The target is a bacterial CopY family transcriptional regulator.

Target sequence: MAPLPNYRPRQLSLGPLETEILEIVWELGITTVKDVHERILSDPNRELAYTSVTTVLRRLTDKGWLTCNKQERAFYWQALLTREQAQAILAYDRLNRFLAIGNPDIVASFADSLDTASLDQIDAIASRLDAIRRQREGQQ

Starting minibinder: SSELSEKLIKLIIEIDEAIDSGDYEKSLEKAKILAKLLIKMVKNGEDDSEEFEFAEQMLELLIKHMKKLKQ

Folding the sequences together gives this model.
Amino acid sequence: MAPLPNYRPRQLSLGPLETEILEIVWELGITTVKDVHERILSDPNRELAYTSVTTVLRRLTDKGWLTCNKQERAFYWQALLTREQAQAILAYDRLNRFLAIGNPDIVASFADSLDTASLDQIDAIASRLDAIRRQREGQQ
Amino acid sequence: SSELSEKLIKLIIEIDEAIDSGDYEKSLEKAKILAKLLIKMVKNGEDDSEEFEFAEQMLELLIKHMKKLKQ
């Protein structure tokens, strides 16, 4: 699992077709609408209009998952994050939303796992994490 | 390694699925397993691993939410 990148897409929600096309862009690397469309149609059970690929690539760009560059009179698309970085962001977001629900039983379960939760133990663990982080920065 | 990363992702997905199905007891059980795994990775992990850094970031998120509820 990659660490959280500094860059975060503006909108994290992805529909099924967006997820499929993003996965293809990771597979192909820097690519075109034509290459993505041909990759989808390589599955004989799959049907998709060329314009649908264009629309989804632009939507993924607007959401912050892809970038589009013009080179030599053609448009090229590429992912702004690796698959591993995207997994990290999405996993972190799922956990954050789960915790933000604010169910006391959920928070109590996490607190119990911190070796007898209390305000002092929570602060001690946070201080330990800060000390580890400072040690790593000081070694640089 | 990818093994620990897959385990973390699987646990998070299982928690979501348990909530969606209304099995909150299972969601709490999985949340405890996730918390213990994160603590283990931070306590015993090597400082320069990508998995250690990710586990540290998720624990910071947990601690942040716990502190917020105490206010």
């Amino acid at each position: 699992m990659a660490p959280l990148p500094n860059y975060r897409p503006r909108q994290l929600s992805l529909g099924p077709l967006e997820t499929e096309i993003l996965e293809i862009v990771w597979e192909l690397g820097i690519t075109t609408v034509k290459d993505v469309h041909e990759r989808i149609l390589s599955d004989p059970n799959r049907e998709l209009a060329y314009t649908s690929v264009t629309t989804v690539l632009r939507r993924l760009t607007d959401k912050g998952w892809l970038t589009c560059n013009k080179q030599e009179r053609a448009f090229y698309w590429q992912a702004l994050l690796t698959r591993e970085q995207a997994q990290a962001i999405l996993a972190y977001d799922r956990l954050n939303r789960f915790l933000a629900i604010g169910n006391p039983d959920i928070v109590a379960s996490f607190a119990d796992s911190l070796d007898t939760a209390s305000l002092d133990q929570i602060d001690a663990i946070a201080s330990r994490l800060d000390a580890i982080r400072r040690q790593r920065e000081g070694q640089q | 390694s990818s093994e620990l990363s897959e385990k973390l992702i699987k646990l998070i997905i299982e928690i979501d699925e348990a909530i969606d199905s209304g099995d909150y007891e299972k969601s709490l059980e999985k949340a405890k397993i996730l918390a213990k795994l994160l603590i283990k990775m931070v306590k015993n992990g090597e400082d320069d691993s990508e998995e250690f850094e990710f586990a540290e970031q998720m624990l910071e998120l947990l601690i942040k939410h716990m502190k917020k509820l105490k206010q």

Nothing here was measured: every structure and every effect on binding is a computed prediction.

Q: Binder Glu60 forms a salt bridge with target Arg133, and binder Leu69 touches target Val107. How would binding shift with E60D and L69E?

A: It is predicted to stay about level, so the starting design stands. Both contacts survive, suggesting that a shorter acid can still reach the arginine.

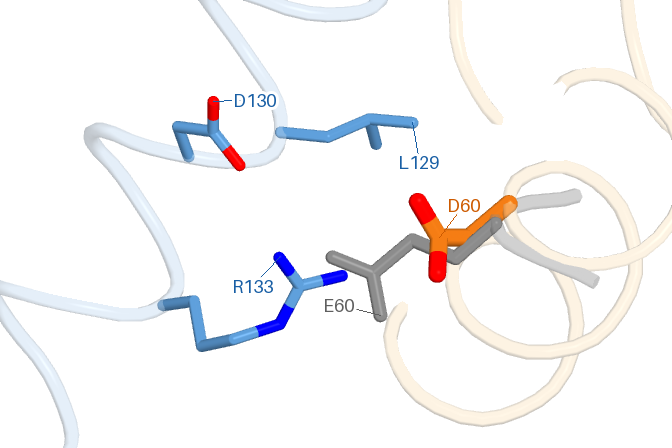
E60D near target Leu129, Asp130 and Arg133, with the old side chain gray, the new orange and target residues blue. Throughout, dashed lines are the polar contacts of just the one model drawn; the description keeps to bonds found in a majority of the models.

Q: Binder Ser5 hydrogen-bonds to the target's Met1 backbone, Lys43 grazes target Arg128, and His65 hydrogen-bonds to target Asn96. Would S5I, K43N and H65N hurt the grip?

A: No, predicted binding holds steady, and nothing is kept. Both hydrogen bonds disappear, perhaps offset by a new one from the binder's Val42 backbone to target Arg128.

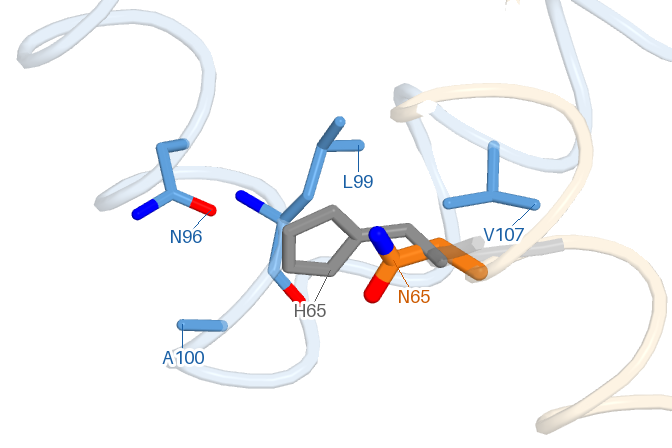
H65N beside target Asn96, Leu99 and Ala100.

Q: Binder Glu50 rests on target Pro3, while Glu56 pairs with target Arg133 and Arg136. Are E50Q and E56Q likely to strengthen binding?

A: No, they are predicted to weaken it and are dropped. The glutamines preserve the packing, but position 56 loses its salt bridges, a plausible cost of removing the charge.

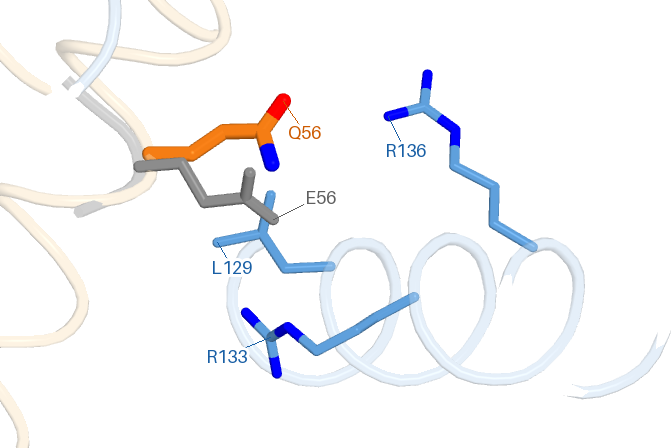
E56Q with target Leu129, Arg133 and Arg136.

Q: Binder Ala31 meets target Phe98 and Phe110, and Phe54 meets target Met1 and Ala88. What do A31M and F54L do to affinity?

A: They leave predicted affinity about unchanged and are not adopted. Binder Leu54 adds target Leu4 while Met31 loses target Phe110, so gains and losses may cancel.

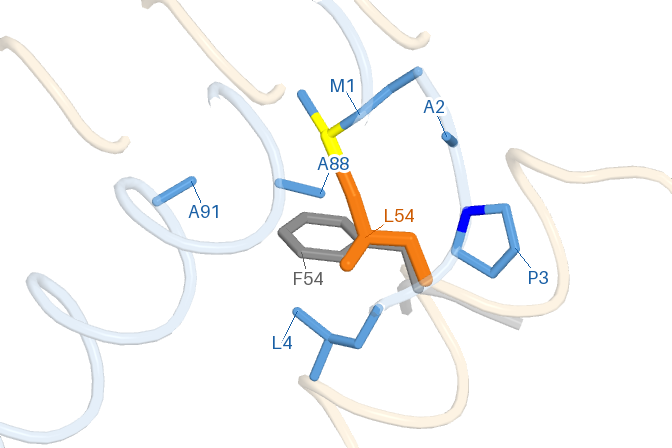
F54L among target Met1, Leu4 and Ala88.

Q: Binder Ile15 lies against target Phe98, and Ala35 against target Phe110. Would I15G with A35D improve on the best design so far?

A: No, the prediction is a large step backward, with no reliable placement of the binder. Glycine removes a hydrophobic side chain and aspartate puts charge beside an aromatic ring; either could spoil the fit.

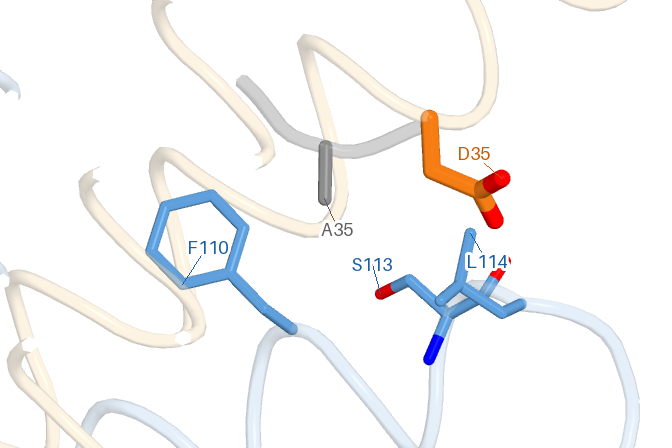
A35D laid onto the earlier pose, by target Phe110 and Leu114.

Q: Binder Leu59 brushes target Leu129, and Leu61 nestles among target Tyr92, Leu95 and Asn96. Is L59M with L61Y an upgrade?

A: No, it is a severe predicted downgrade, and no convincing complex emerges. Tyrosine may be too bulky for position 61, though there are no contacts to confirm this.

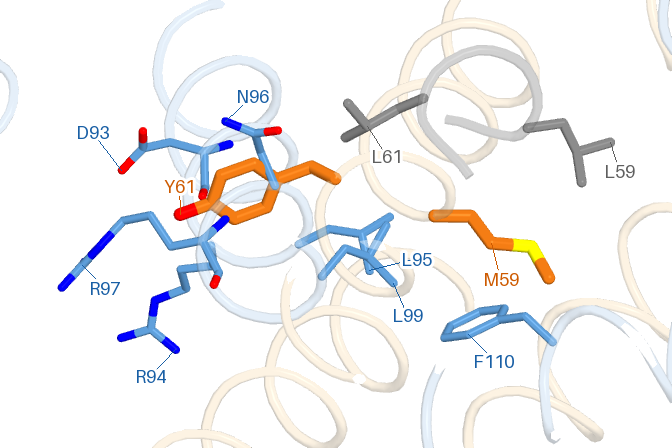
L61Y and L59M laid onto the earlier pose, with target Leu95, Asn96 and Leu99.

Q: Binder Leu28 touches target Ile106, Lys43 skims target Arg128, and His65 bonds to target Asn96. How would binding respond to L28I, K43N and H65N?

A: It is predicted to strengthen, and all three changes carry forward. On the binder's second helix, Ile28 reaches target Ser109 and Phe110 as well as Ile106. The asparagines brought no gain earlier alongside S5I, so isoleucine's shape is the likeliest explanation.

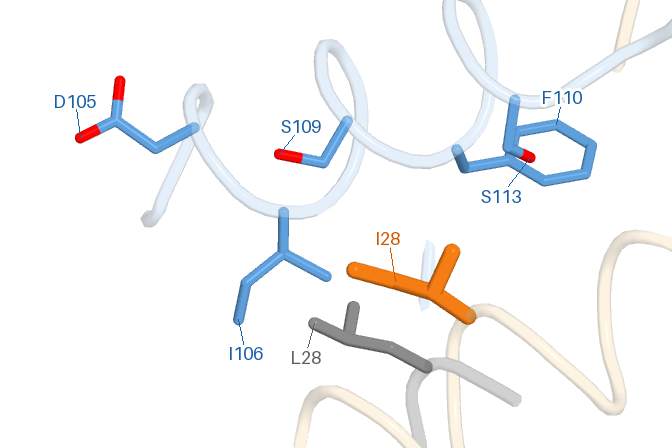
L28I against target Ile106, Ser109 and Phe110.

Q: Binder Ala31 faces target Phe98 and Phe110, while Leu61 contacts target Tyr92, Leu95, Asn96 and Leu99. Would A31L and L61F loosen the grip?

A: Yes, modelled binding weakens greatly. The binder shifts, its Phe61 touches only target Asn96 and Ala100, and its first helix loses contacts. Since position 31 tolerated methionine, crowding at 61 seems the likelier cause.

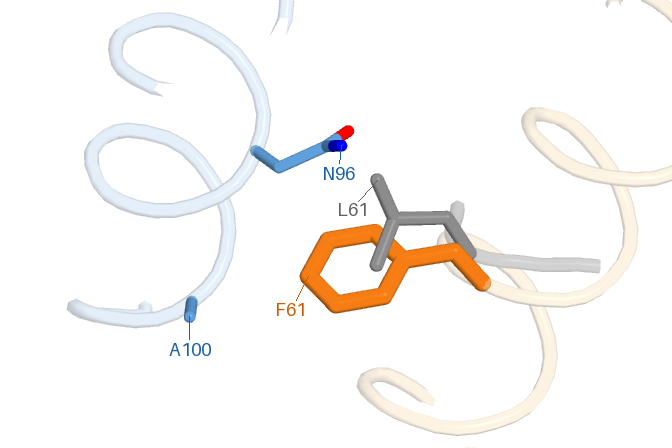
L61F by target Asn96 and Ala100, with the old binder laid onto the new pose.

Q: Binder Glu56 now just leans on target Leu129, and Met58 on target Tyr92 and Leu95. Are E56V and M58I likely to tighten binding?

A: No, it is predicted to be far weaker. Binder Val56 keeps its contact, but Ile58 loses target Tyr92. Both new side chains branch close to the backbone, which may suit this stretch of helix poorly.

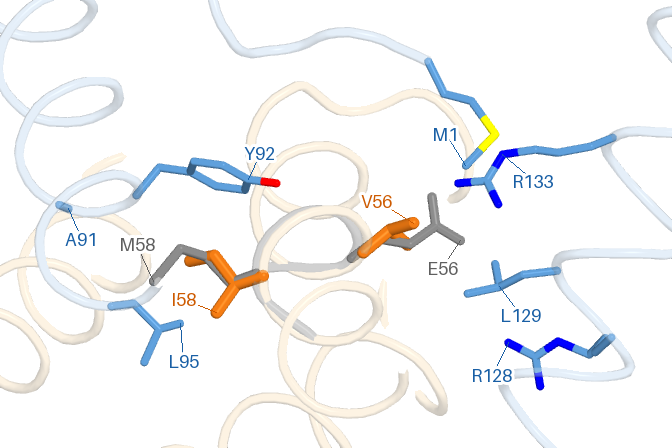
M58I and E56V with target Tyr92, Leu95 and Leu129.

Q: Binder Ile63 sits against target Ile122 and Ala126, while Lys67 has no lasting target partner. What do I63V and K67N do to affinity?

A: They lower predicted affinity. Binder Val63 keeps both neighbors and Asn67 gains none, so the contacts do not explain the drop. The smaller valine may fill the space less well.

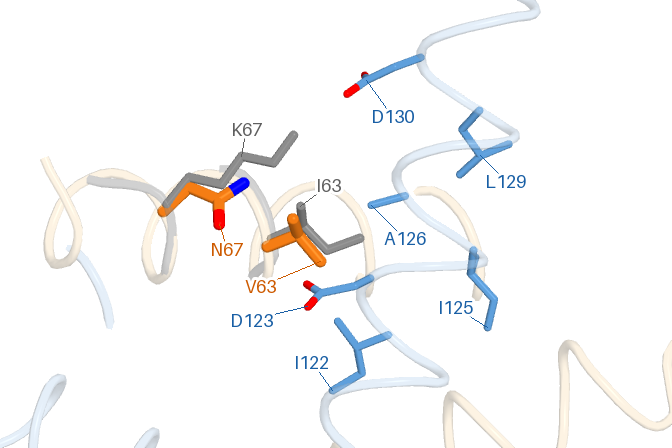
I63V and K67N near target Ile122 and Ala126.

Q: Binder Asp16 forms salt bridges with target Arg94 and Arg97, and Lys36 with target Asp115. Would D16K with K36D be an improvement?

A: No, it is a major predicted setback, leaving the binder's position uncertain. Each reversal puts like charges together, probably turning attraction into repulsion.

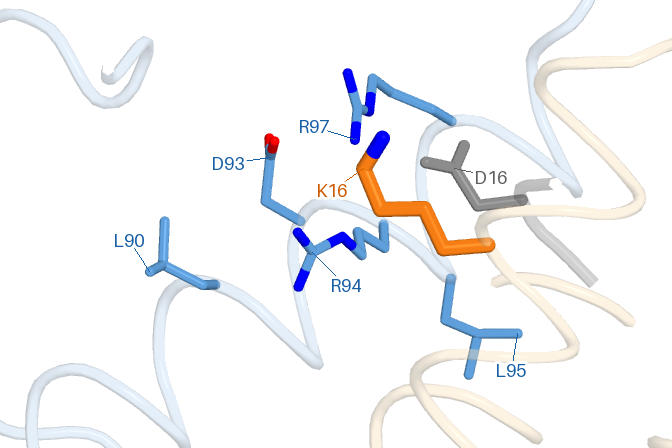
D16K laid onto the earlier pose, by target Arg94 and Arg97.

Q: Binder Asp16 holds those same arginines, and Ile28 touches target Ile106, Ser109 and Phe110. Is D16Q with I28L an upgrade?

A: No, it is a large computed downgrade. Binder Gln16 still touches target Arg94 but forms no salt bridges, and Leu28 trades target Phe110 for Asp105. Either loss could matter, and a new hydrogen bond from binder Tyr24 to target Asp105 apparently cannot compensate.

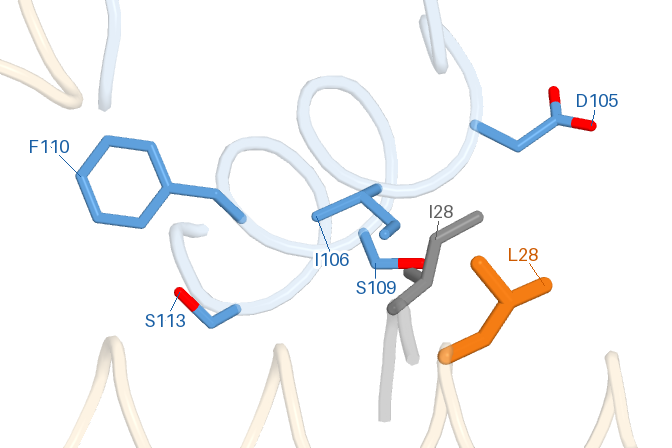
I28L near target Asp105, Ile106, Ser109 and Phe110.

Q: Binder Asp48 lies in a loop without a regular target contact, and Met58 meets target Tyr92 and Leu95. How would D48G and M58L shift binding?

A: It is expected to strengthen, and both are kept. Binder Leu58 has the same partners and Gly48 has none, so the contacts leave the gain unexplained. Glycine might ease the loop, or the less flexible leucine might settle more readily.

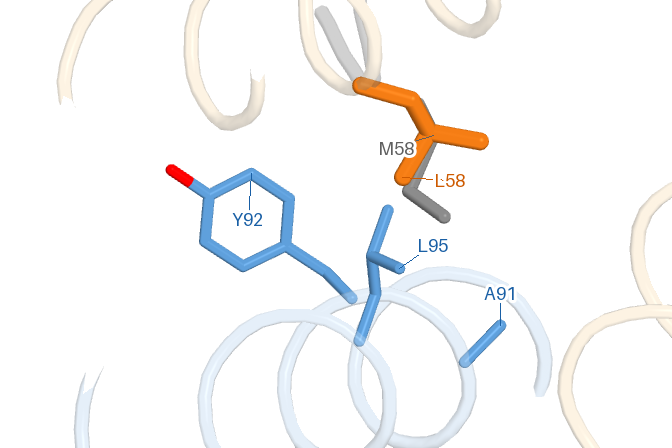
M58L beside target Ala91, Tyr92 and Leu95.

Q: Binder Ile19 touches target Phe98 and Ile106, and Leu62 touches target Leu99 and Phe110. Would I19L and L62I hurt binding?

A: No, predicted binding improves, and both carry forward. Binder Leu19 keeps only target Phe98, Ile62 adds target Leu95, and binder Asp16 picks up a salt bridge to target Arg97. Reshaping these hydrophobic side chains may seat the helices better.

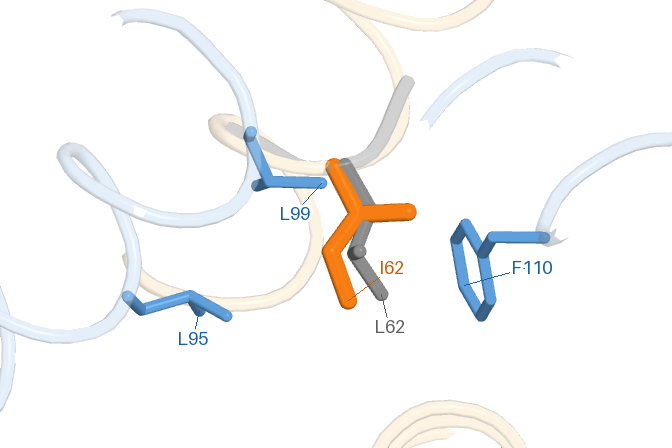
L62I among target Leu95, Leu99 and Phe110.

Q: Binder Ile15 presses on target Phe98, and Leu59 on target Ile125. Are I15L and L59F likely to strengthen binding?

A: No, the prediction is weaker binding. Both contacts persist and binder Phe59 adds target Ile122, but binder Ile13 and Glu60 lose their packing against target Arg94 and Leu129, respectively. The new shapes may nudge their neighbors away.

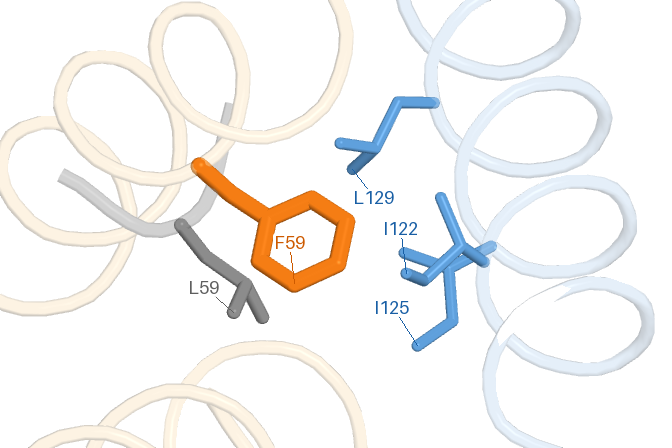
L59F by target Ile122, Ile125 and Leu129.

Q: Binder Ile28 contacts target Ile106, Ser109 and Phe110; Glu53 touches target Pro3, and Glu56 target Leu129. What do I28Y, E53F and E56L do to affinity?

A: They sharply lower computed affinity. Binder Phe53 moves to target Leu129 and Arg136, and Leu56 adds target Ile125, but Tyr28 only grazes target Ser109. The ring may not fit where isoleucine did, though removing two acids could also contribute.

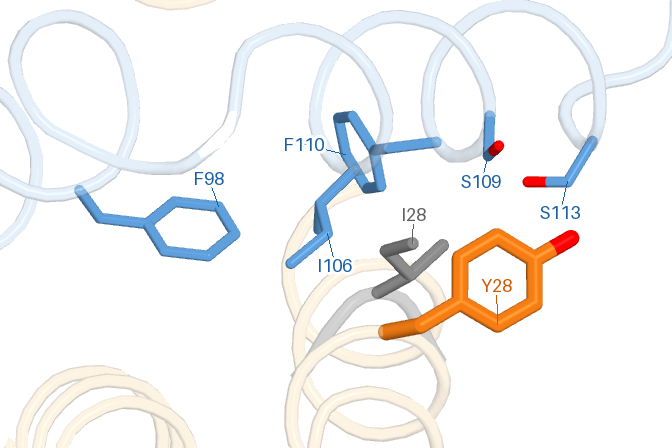
I28Y near target Ile106, Ser109 and Phe110.

Q: Binder Glu51 hardly reaches target Met1, and Ile63 meets target Ile122 and Ala126. Would E51D with I63T beat the best design so far?

A: No, it is predicted to be a step backward. Binder Asp51 gains a hydrogen bond to the target's Met1 backbone, but Thr63 loses target Ile122. Together with the valine variant, this suggests that position 63 needs its hydrophobic bulk.

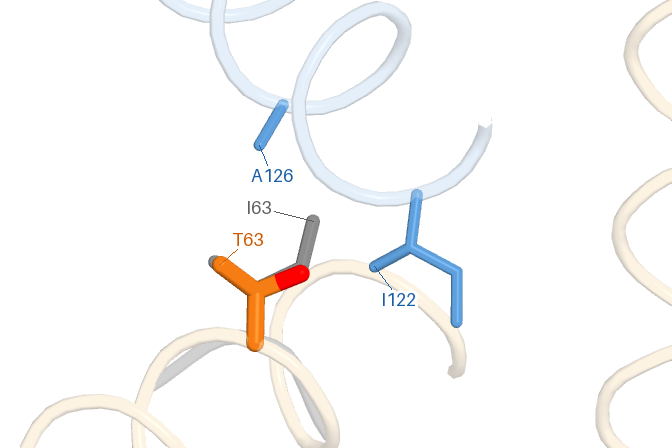
I63T beside target Ile122 and Ala126.

Q: Binder Val42 and Leu59 both touch target Ile125, and the valine's backbone hydrogen-bonds to target Arg128. Is V42I with L59M an upgrade?

A: Yes, a predicted upgrade, and both are kept. Binder Ile42 retains the packing without the hydrogen bond, while Met59 adds target Ile122, perhaps fitting more flexibly than phenylalanine. This also points to L61Y as the problem in the earlier L59M variant.

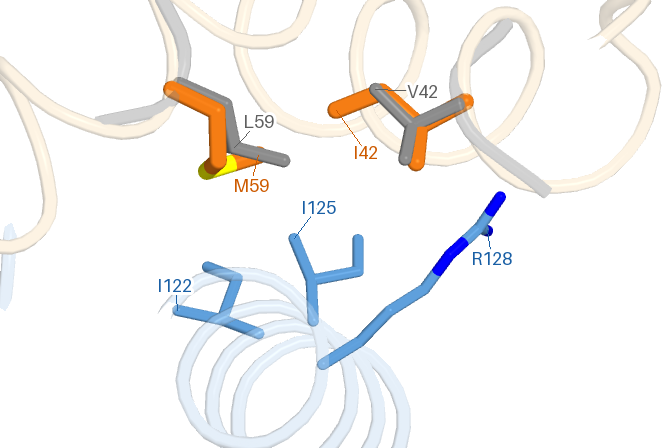
V42I and L59M with target Ile122, Ile125 and Arg128.

Q: Binder Lys32 lies on target Leu114, while Glu60 touches target Leu129 and pairs with target Arg133. How would binding shift with K32Q and E60P?

A: It is predicted to weaken greatly. Binder Gln32 hydrogen-bonds to the target's Ser113 backbone, but Pro60 loses the salt bridge. Proline also lacks a backbone amide hydrogen and probably distorts the third helix.

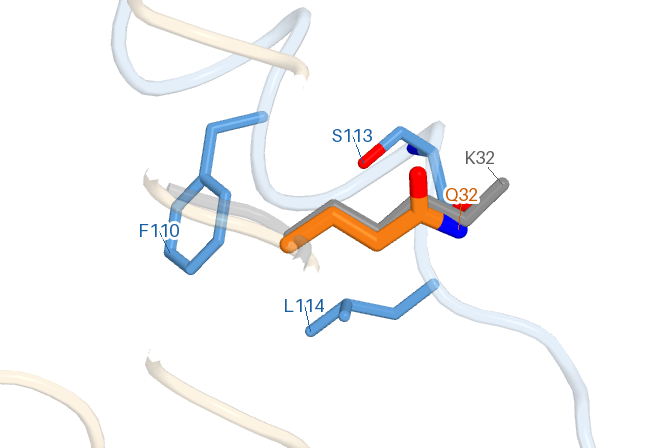
K32Q near target Phe110, Ser113 and Leu114.

The best design overall carries I19L, L28I, V42I, K43N, D48G, M58L, L59M, L62I and H65N, and is predicted to bind far better than the start.

Final sequence: SSELSEKLIKLIIEIDEALDSGDYEKSIEKAKILAKLLIKMINNGEDGSEEFEFAEQLMELIIKNMKKLKQ

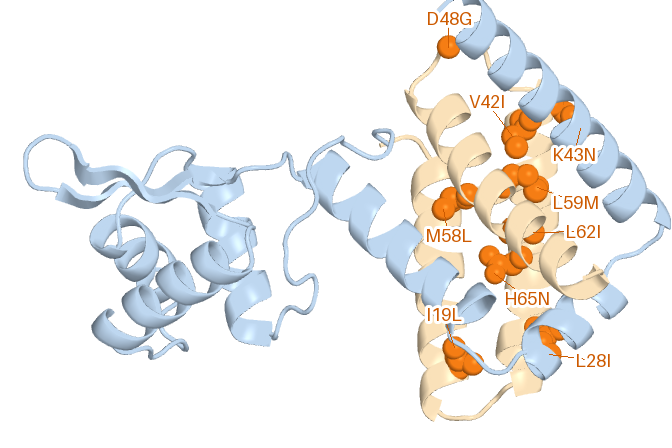
The final complex, with the target pale blue, the binder pale orange and changed side chains as orange spheres.

For this target, the predictions favor a closely fitted hydrophobic face supported by complementary charges, although grouped changes leave individual roles inferred. Binder Ile15, Leu19 and Ile28, with small alanines at 31 and 35, cover the target's Phe98, Ile106 and Phe110. Binder Leu58, Leu61 and Ile62 supply medium aliphatic side chains for target Tyr92, Leu95 and Leu99, while binder Ile42, Met59 and Ile63 cover target Ile122 and Ile125.

The predictions also favor binder acids at 16 and 60, facing target Arg94, Arg97 and Arg133, a lysine at 36 facing target Asp115, and keeping binder Glu56. They argue against reversing or removing these charges, aromatic rings at 28 or 61, smaller side chains at 15 or 63, charge at 35, and proline within the third helix.